Designing a nanobody against a clostridial transglutaminase-like protein

A tryptophan at the very end of the chain is the most distinctive residue of this site, which also includes a helical face and a beta strand. The target is a transglutaminase-like superfamily protein from Clostridia, possibly a single domain of it. Every structure and binding effect described here is a computed prediction, not a measurement.

Target: MSLGRYFYRYTYLGKQEIRLAVGENGDRAVVYVQCDDPHQAVIQHRQTEDRLYDIVAEGAYMSEREKALFFYEWVYSQVEYDTELKRKTVYEAVMEGRSVCWGHVSAYLMLCRMVGMDCEQVYGGGHAWNRVWIDGGWKHCDITWDKSTGLGRW

Starting nanobody: QVQLVESGGGLVQAGGSLRLSCAASGRTDNILPMGWFRQAPGKEREFVAAIRWFGGSTYYADSVKGRFTISRDNAKNTVYLQMNSLKPEDTAVYYCAARVLYITSSGITLEIYWGQGTQVTVSS

A model of the two together, with the target as the first chain:
């Protein structure tokens, strides 16, 4: 378990969200997200988990490769990019349907981890994305970048 | 590696119906959501409807909700757009699109494939 995953467990009790980010060169960092309202953050996190559990259940019989694509497609199609650049949390991404890159990345991360797939956040150049372990190697997954080059919501 | 072929366009009077088909061929084992876009003269291409591969969820533009229905025949790799209560404002070239995801050695990549389009003309 990485330090970021370890801190995530402890901040659940204290309602701080901590994310492990991997730099462009493979360096690791722990990223803190301070909650303004710890009680609300716990409630929102549980609601987010409940919603994502439905998605995990829909894909329960899929292979790891299929799950990786299914979760990508769900986040891509169900979470709009927040052009106001305000919504950063996984709750906003999953429950309100809108976020910047951090919300997209966190949703994909949670989906993968809920099914035991090894997935991490990657950070570089002011941008965050994911990598997921499939077929014996890390596969980069950058949903918000792909949106900027695709046709957006569909 | 994926080819999309639309059919079913034509001329119809206002209030009438048309059914568009889009058949996918080639390497179809990676095809995920498919959908329809349209482009009217002098306007930008706009989203019409989509159907998700997993679970079959459907999505519609507000301008067509209640009038258009998207469906899929998985055995034929074909997507249909049933267009009812057509209006002159629906006149456009309708394009089929497929979003295809690949897992390569370095990452998950997205490609979007487009059909050549089929003309729908709604006369008053």
């Amino acid at each position: 378990m990485s330090l970021g995953r370890y801190f995530y467990r402890y901040t659940y009790l204290g309602k701080q969200e901590i994310r492990l980010a991997v730099g462009e060169n493979g360096d690791r960092a722990v990223v803190y997200v301070q909650c303004d309202d710890p009680h609300q953050a716990v409630i929102q996190h549980r609601q987010t988990e409940d919603r994502l559990y439905d998605i995990v259940a829909e894909g329960a019989y899929m292979s790891e490769r299929e799950k990786a694509l299914f979760f990508y497609e769900w986040v891509y199609s169900q979470v709009e990019y927040d052009t106001e650049l305000k919504r950063k949390t996984v709750y906003e991404a999953v429950m309100e349907g809108r976020s910047v890159c951090w919300g997209h990345v966190s949703a994909y991360l949670m989906l993968c981890r809920m099914v035991g797939m090894d997935c991490e956040q990657v950070y570089g150049g002011g941008h965050a994305w994911n990598r997921v372990w499939i077929d014996g190697g890390w596969k980069h997954c950058d949903i918000t970048w792909d949106k900027s080059t695709g046709l957006g919501r569909w | 590696q994926v080819q999309l072929v639309e059919s079913g366009g034509g001329l119809v009077q206002a209030g009438g119906s048309l059914r568009l088909s889009c058949a996918a061929s080639g390497r179809t084992d990676n095809i995920l959501p498919m959908g329809w876009f349209r482009q009217a003269p002098g306007k930008e291409r706009e989203f019409v409807a989509a159907i998700r591969w997993f679970g079959g969820s459907t999505y519609y533009a507000d301008s067509v909700k209640g009038r258009f229905t998207i469906s899929r025949d998985n055995a034929k790799n074909t997507v249909y757009l049933q267009m009812n209560s057509l209006k002159p404002e629906d006149t456009a070239v309708y394009y089929c699109a497929a979003r295809v995801l690949y897992i390569t050695s370095s990452g998950i990549t997205l490609e979007i494939y487009w059909g050549q389009g089929t003309q729908v003309t709604v006369s008053s």

Numbering is sequential along each chain and follows no antibody scheme. Binder residues Phe37, Phe47, Ala50, Ala97 and Arg99 surround the target's tryptophan, Trp154. CDR1 and CDR2 meet the helical face, while CDR3 pairs with the strand at target His140. Changes are always to the binder, and the partners named are the target's. The starting design is the initial lead.

The first mutant is Trp53Arg in CDR2, where tryptophan has no steady contact. It underperforms in silico. The arginine only grazes target Glu73, and binder Arg99 loses its salt bridge to that residue, which may explain the decline.

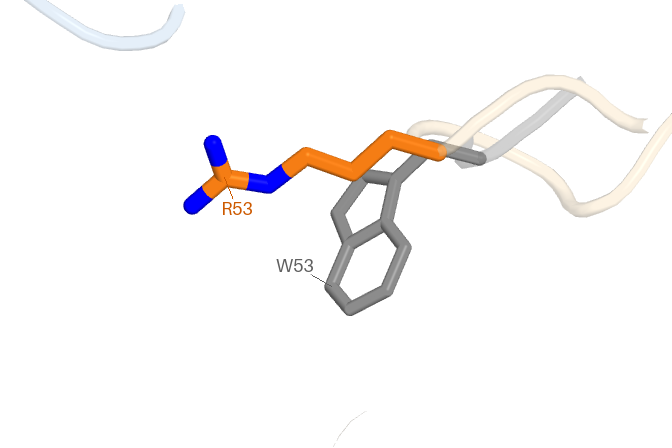
Trp53Arg, with the old side chain gray and the new one orange; target residues, blue elsewhere, are too distant to appear. These views use one predicted model apiece and draw its polar contacts as dashes; only those that persist from model to model count as bonds in the text.

Pro33His, Leu101Val and Ile108Val come together. CDR1's Pro33 rests on target Glu73, while in CDR3 Leu101 touches Leu69 and Tyr72, and Ile108 touches Tyr72 and Cys141. The mutant underperforms badly in silico, with no reliable binding mode. The shorter valines may leave hydrophobic surface uncovered, though histidine could also contribute.

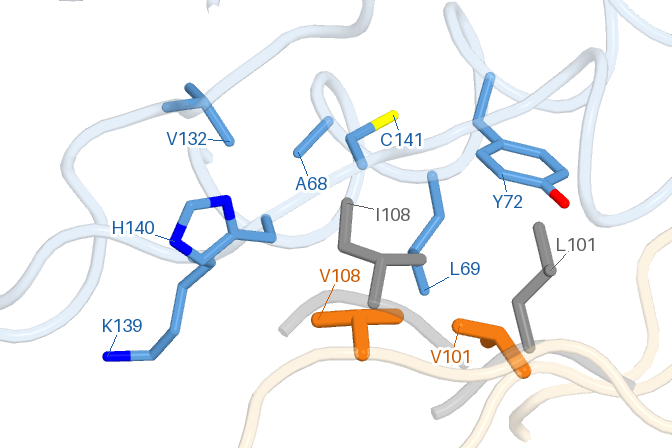
Ile108Val and Leu101Val overlaid on the earlier pose, near target Leu69, Tyr72 and Cys141.

Ile103Gln, Ser105Gln and Ser106Gln alter CDR3. Ile103 lies against target Arg65, Leu69 and Lys139, Ser105 brushes Trp138 and Lys139, and Ser106 bonds backbone to backbone with His140. In silico, this mutant underperforms severely and cannot be placed with confidence. Long polar side chains may disturb the loop's fit against the strand.

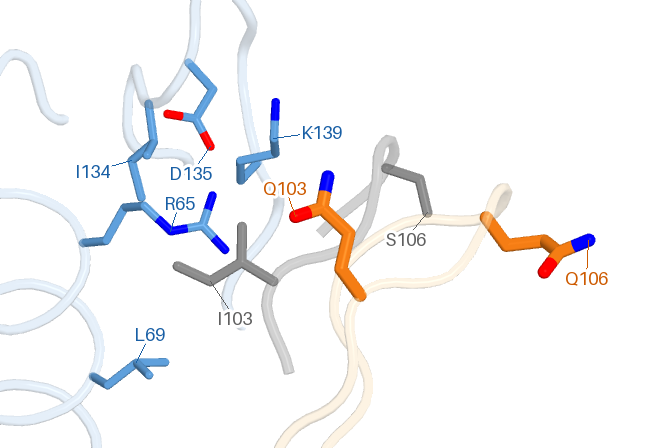
Ile103Gln and Ser106Gln overlaid on the earlier pose, near target Arg65, Leu69 and Lys139.

Next come Pro33Arg, Gly107Thr and Ile108Leu. Pro33 meets target Glu73, Gly107 skims Lys139 and His140, and Ile108 pairs with His140 beside Tyr72 and Cys141. The mutant outperforms the current lead in silico and replaces it. Arg33 forms a salt bridge with Glu73, lies against Trp154 and hydrogen-bonds to its backbone. Leu108 keeps the pairing and covers Lys139 and Cys141, while Thr107 adds little contact. Linking helix and tryptophan is a plausible benefit, but no change is isolated.

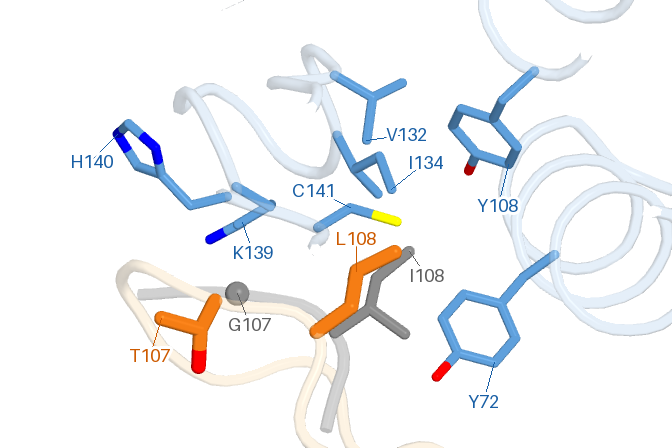
Ile108Leu and Gly107Thr beside target Lys139, His140 and Cys141.

Leu32Tyr, Arg99Lys and Leu108Asp replace CDR1's contact with target Leu69, Tyr72 and Glu73, CDR3's contact with Glu73, Tyr76 and Trp154, and the packing on Lys139 and Cys141. This combination underperforms by a wide margin in silico, leaving the pose uncertain. Burying aspartate is probably costly, and lysine lacks arginine's flat group for packing against rings.

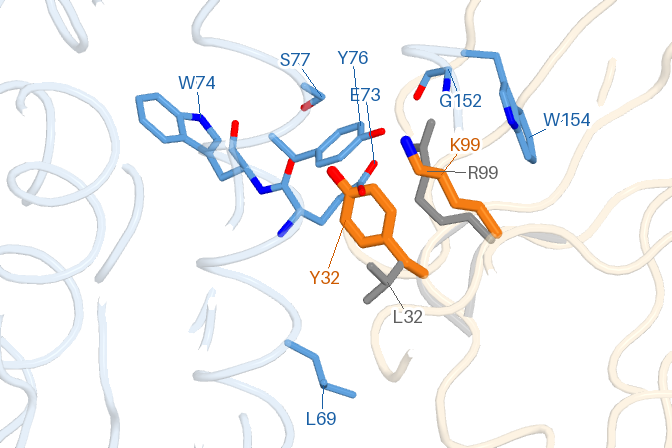
Arg99Lys and Leu32Tyr overlaid on the earlier pose, near target Glu73, Tyr76 and Trp154.

Asn30Asp, Thr107Ser and Leu108Ile follow. CDR1's Asn30 hydrogen-bonds to target Arg65, while the other two lie along the strand at Lys139 and His140. The mutant underperforms in silico. Ile108 returns to Tyr72 and Ser107 still only grazes the strand, but binder Asp29 and Asp30 both fail to hold Arg65, possibly loosening CDR1.

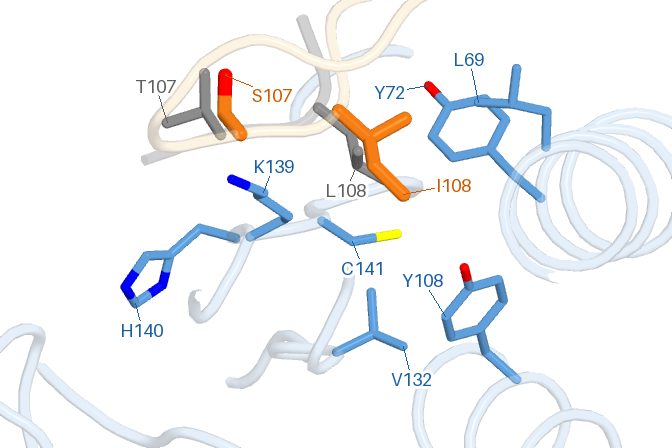
Leu108Ile and Thr107Ser beside target Tyr72, His140 and Cys141.

Trp53Arg is now made in the current lead, where tryptophan still has no steady partner. It outperforms that design in silico and is carried forward. Arg53 forms a salt bridge with target Glu66, and binder Arg52 gains one with Glu73. The same change thus has opposite effects in two backgrounds, perhaps because Arg33 now steadies the neighboring loops.

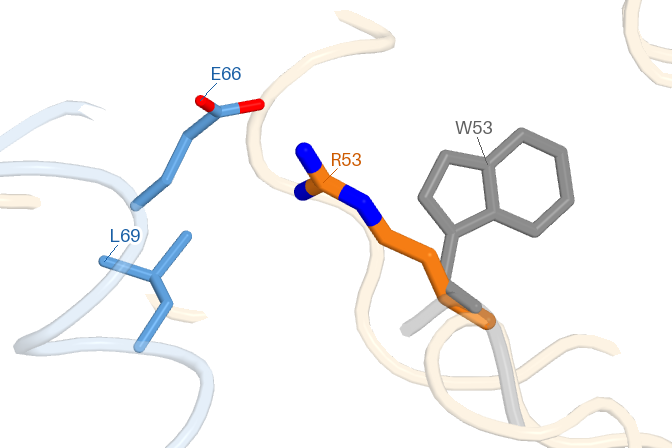
Trp53Arg beside target Glu66 and Leu69.

Arg52Ile, Tyr102Asp and Ser106Thr are combined. CDR2's Arg52 is salt-bridged to target Glu73, Tyr102 has no lasting contact, and Ser106 pairs with His140. In silico the mutant outperforms the current lead and takes its place. Ile52 lies against Glu73, Thr106 preserves the pairing, and Asp102 stays free. The contacts do not explain the gain, although threonine generally favors strand geometry.

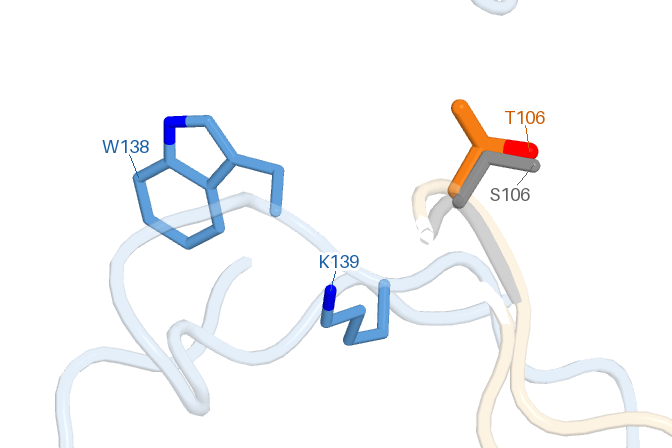
Ser106Thr beside target Trp138 and Lys139.

The next mutant carries Asn30Asp, Thr109Val and Ile112Val. Asn30 now just brushes target Leu69, Thr109 has no steady partner, and CDR3's Ile112 covers Leu151 and Trp154. It underperforms in silico. Asp30 gains a salt bridge to Arg65 and Val112 keeps its partners, but binder Ile103 and Thr104 rearrange around Lys139, which may offset the new bridge.

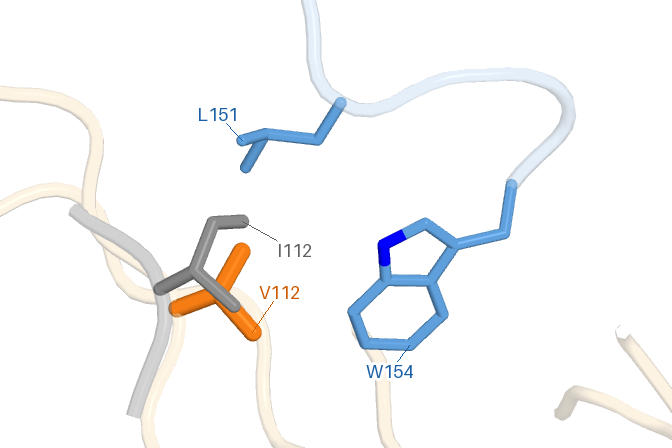
Ile112Val beside target Leu151 and Trp154.

Ile52Pro, Phe54Arg and Leu101Asp all face the helices, where Ile52 touches target Glu73, CDR2's Phe54 covers Met62, Leu69 and Phe70, and Leu101 covers Leu69 and Tyr72. The result underperforms heavily in silico, with no dependable pose. Charges probably suit these greasy patches poorly, and proline may distort CDR2.

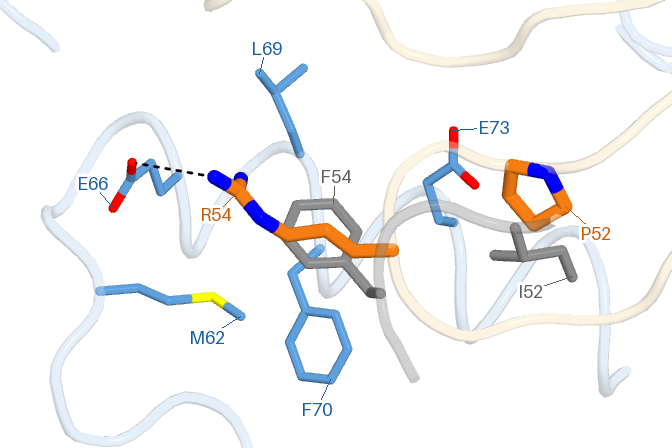
Phe54Arg and Ile52Pro near target Met62, Phe70 and Glu73.

Asn30Asp, Arg33Phe and Leu110Thr alter the light touch on target Leu69, the link between Glu73 and Trp154, and CDR3's packing on Tyr72 and Asp146. This mutant greatly underperforms in silico, and its placement is unresolved. Phenylalanine cannot form a salt bridge and threonine offers less hydrophobic surface, so either may be responsible.

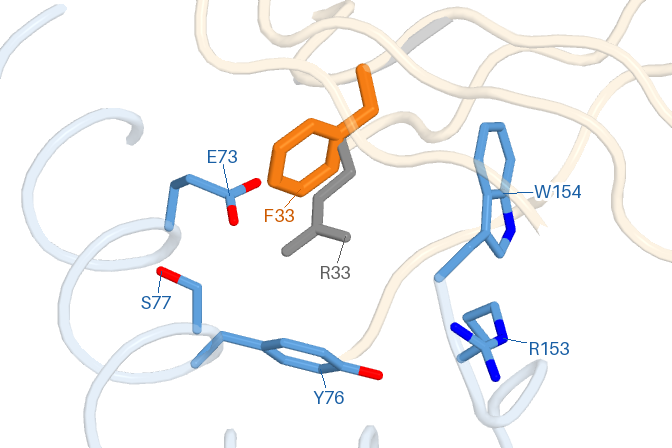
Arg33Phe overlaid on the earlier pose, near target Glu73 and Trp154.

Arg33Val alone replaces the side chain spanning target Glu73 and Trp154. It underperforms in silico. Valine still touches Trp154 but leaves Glu73, and binder Arg99 takes up the salt bridge. This single change supports arginine at 33, presumably for its reach and charge.

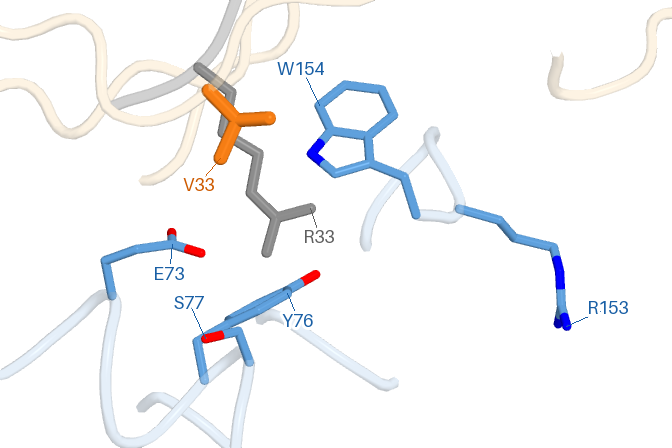
Arg33Val beside target Glu73 and Trp154.

Gly35Ile, Ala97Leu and Arg99Leu all lie near target Trp154. CDR1's Gly35 grazes it, Ala97 rests on it, and Arg99 contacts its ring and backbone as well as Tyr76. In silico, the mutant underperforms. Ile35 gains contact with the tryptophan, but positions 37, 97 and 99 lose theirs, suggesting that the added bulk displaces it.

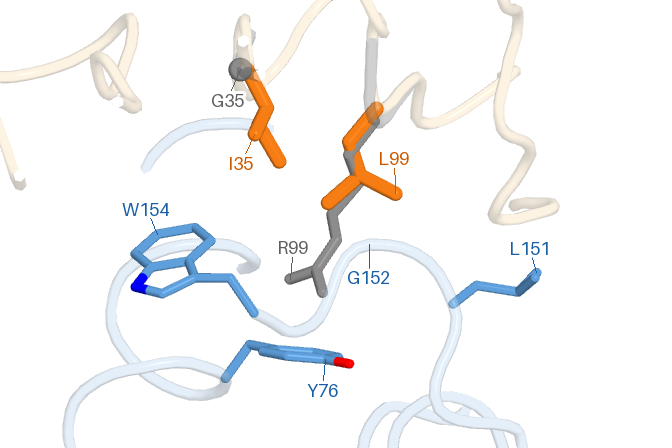
Arg99Leu and Gly35Ile near target Tyr76, Gly152 and Trp154.

Arg33Ile, Thr104Glu and Thr106Asn change the link between target Glu73 and Trp154 and the CDR3 residues whose backbones bond to Lys139 and His140. The mutant underperforms sharply in silico, giving no trustworthy complex. Isoleucine cannot supply the salt bridge, and the other changes may unsettle strand pairing.

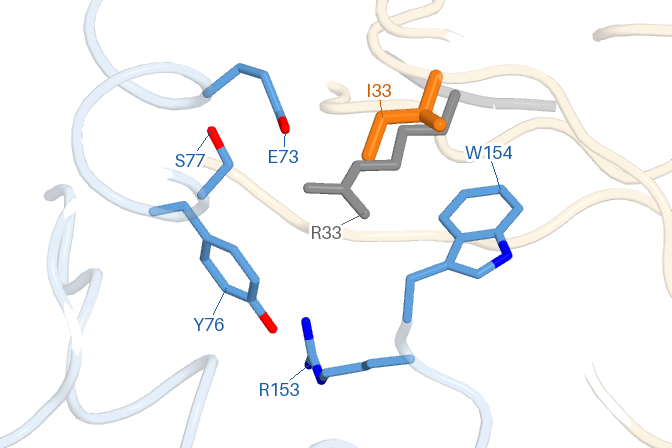
Arg33Ile near target Glu73 and Trp154.

Phe54Asn, Arg99Gly and Leu110Glu replace side chains covering target Met62, Leu69 and Phe70, then Tyr76 and Trp154, then Tyr72 and Asp146. This design underperforms drastically in silico and finds no convincing pose. Much packing is probably lost, and Glu110 may repel Asp146.

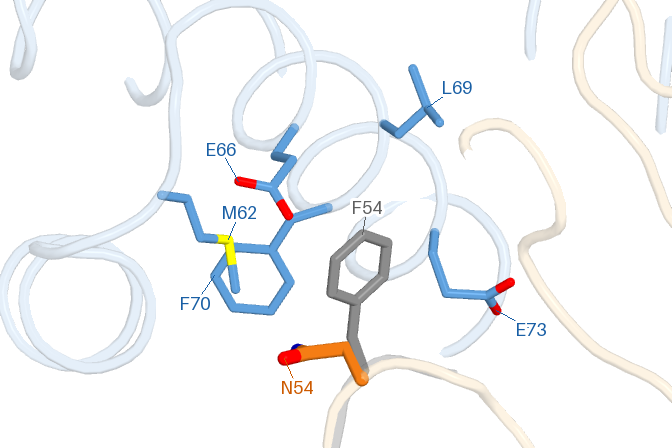
Phe54Asn overlaid on the earlier pose, near target Met62, Leu69 and Phe70.

In the mutant with Gly35Val, Arg53Tyr and Phe54Trp, the old residues respectively skim target Trp154, bridge to Glu66, and cover Met62, Leu69 and Phe70. It underperforms in silico. Tyr53 has no steady partner, Trp54 trades Leu69 for Glu66, and Val35 only brushes Trp154, which loses binder Ala97 and Ile112. The missing salt bridge is one likely cost.

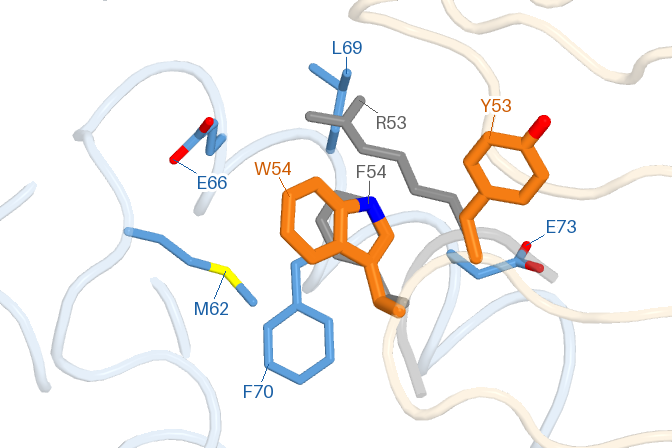
Phe54Trp and Arg53Tyr near target Met62, Glu66 and Phe70.

Arg53Val, Phe54Leu and Leu108Pro alter the bridge to target Glu66, the packing around Phe70, and a residue paired with His140. The mutant underperforms by a large margin in silico. Leu54 still covers its patch, but Val53 loses Glu66, and Pro108 loses Cys141 and the backbone bond to His140. Proline has no amide hydrogen to donate, which probably weakens the pairing.

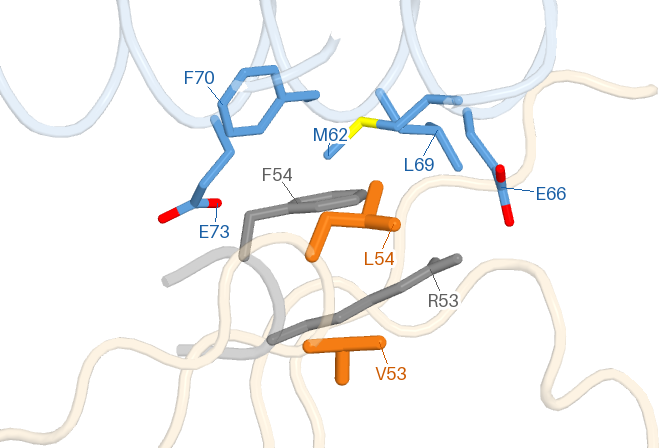
Phe54Leu and Arg53Val near target Glu66, Leu69 and Phe70.

Asn30Asp is made alone, replacing the faint contact with target Leu69. It underperforms in silico. Asp30 forms a salt bridge with Arg65, while binder Ile103 exchanges its packing on Lys139 for a backbone bond and Thr104 loses its own. An exposed salt bridge may be worth too little to pay for that rearrangement.

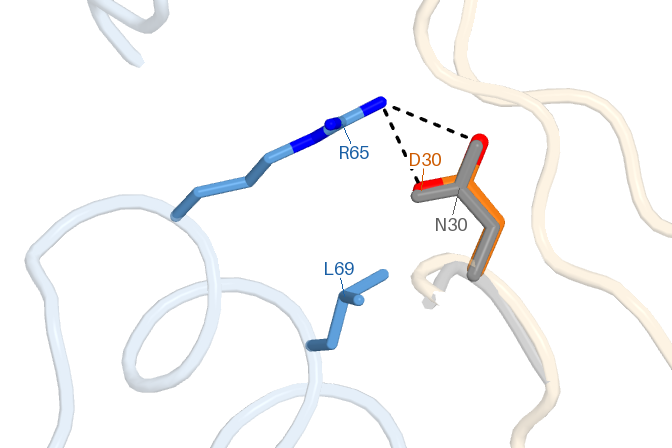
Asn30Asp beside target Arg65 and Leu69.

The best design overall carries Pro33Arg, Arg52Ile, Trp53Arg, Tyr102Asp, Ser106Thr, Gly107Thr and Ile108Leu. It far outperforms the starting nanobody in silico, with a confidently predicted interface.

Final nanobody: QVQLVESGGGLVQAGGSLRLSCAASGRTDNILRMGWFRQAPGKEREFVAAIIRFGGSTYYADSVKGRFTISRDNAKNTVYLQMNSLKPEDTAVYYCAARVLDITSTTLTLEIYWGQGTQVTVSS

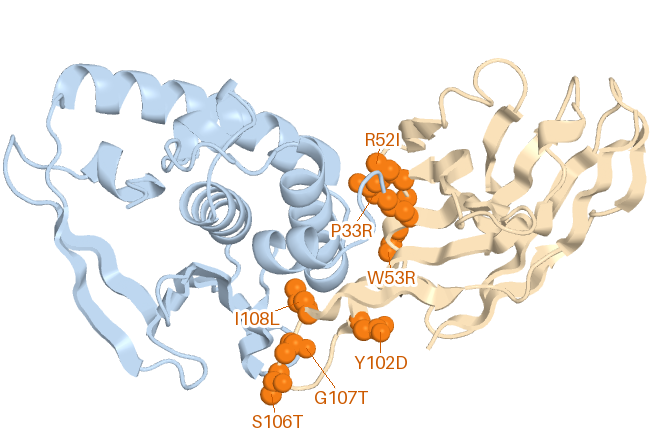
The final complex, with the target pale blue, the binder pale orange and the changed side chains as orange spheres.

The predictions favor a binder that cradles target Trp154 with Phe37, Phe47, Arg99 and Ile112, while keeping positions 35 and 97 small. They favor arginine at 33 for target Glu73 and, in that background, at 53 for Glu66. Hydrophobic side chains at 32, 54, 101 and 110 suit the target surface formed by Met62, Leu69, Phe70 and Tyr72, and binder residues 104 to 108 need a backbone able to bond with target Lys139 and His140. The predictions disfavor aspartate at 30 and, on evidence from combined changes only, proline at 108 and polar or charged replacements for the hydrophobic contacts.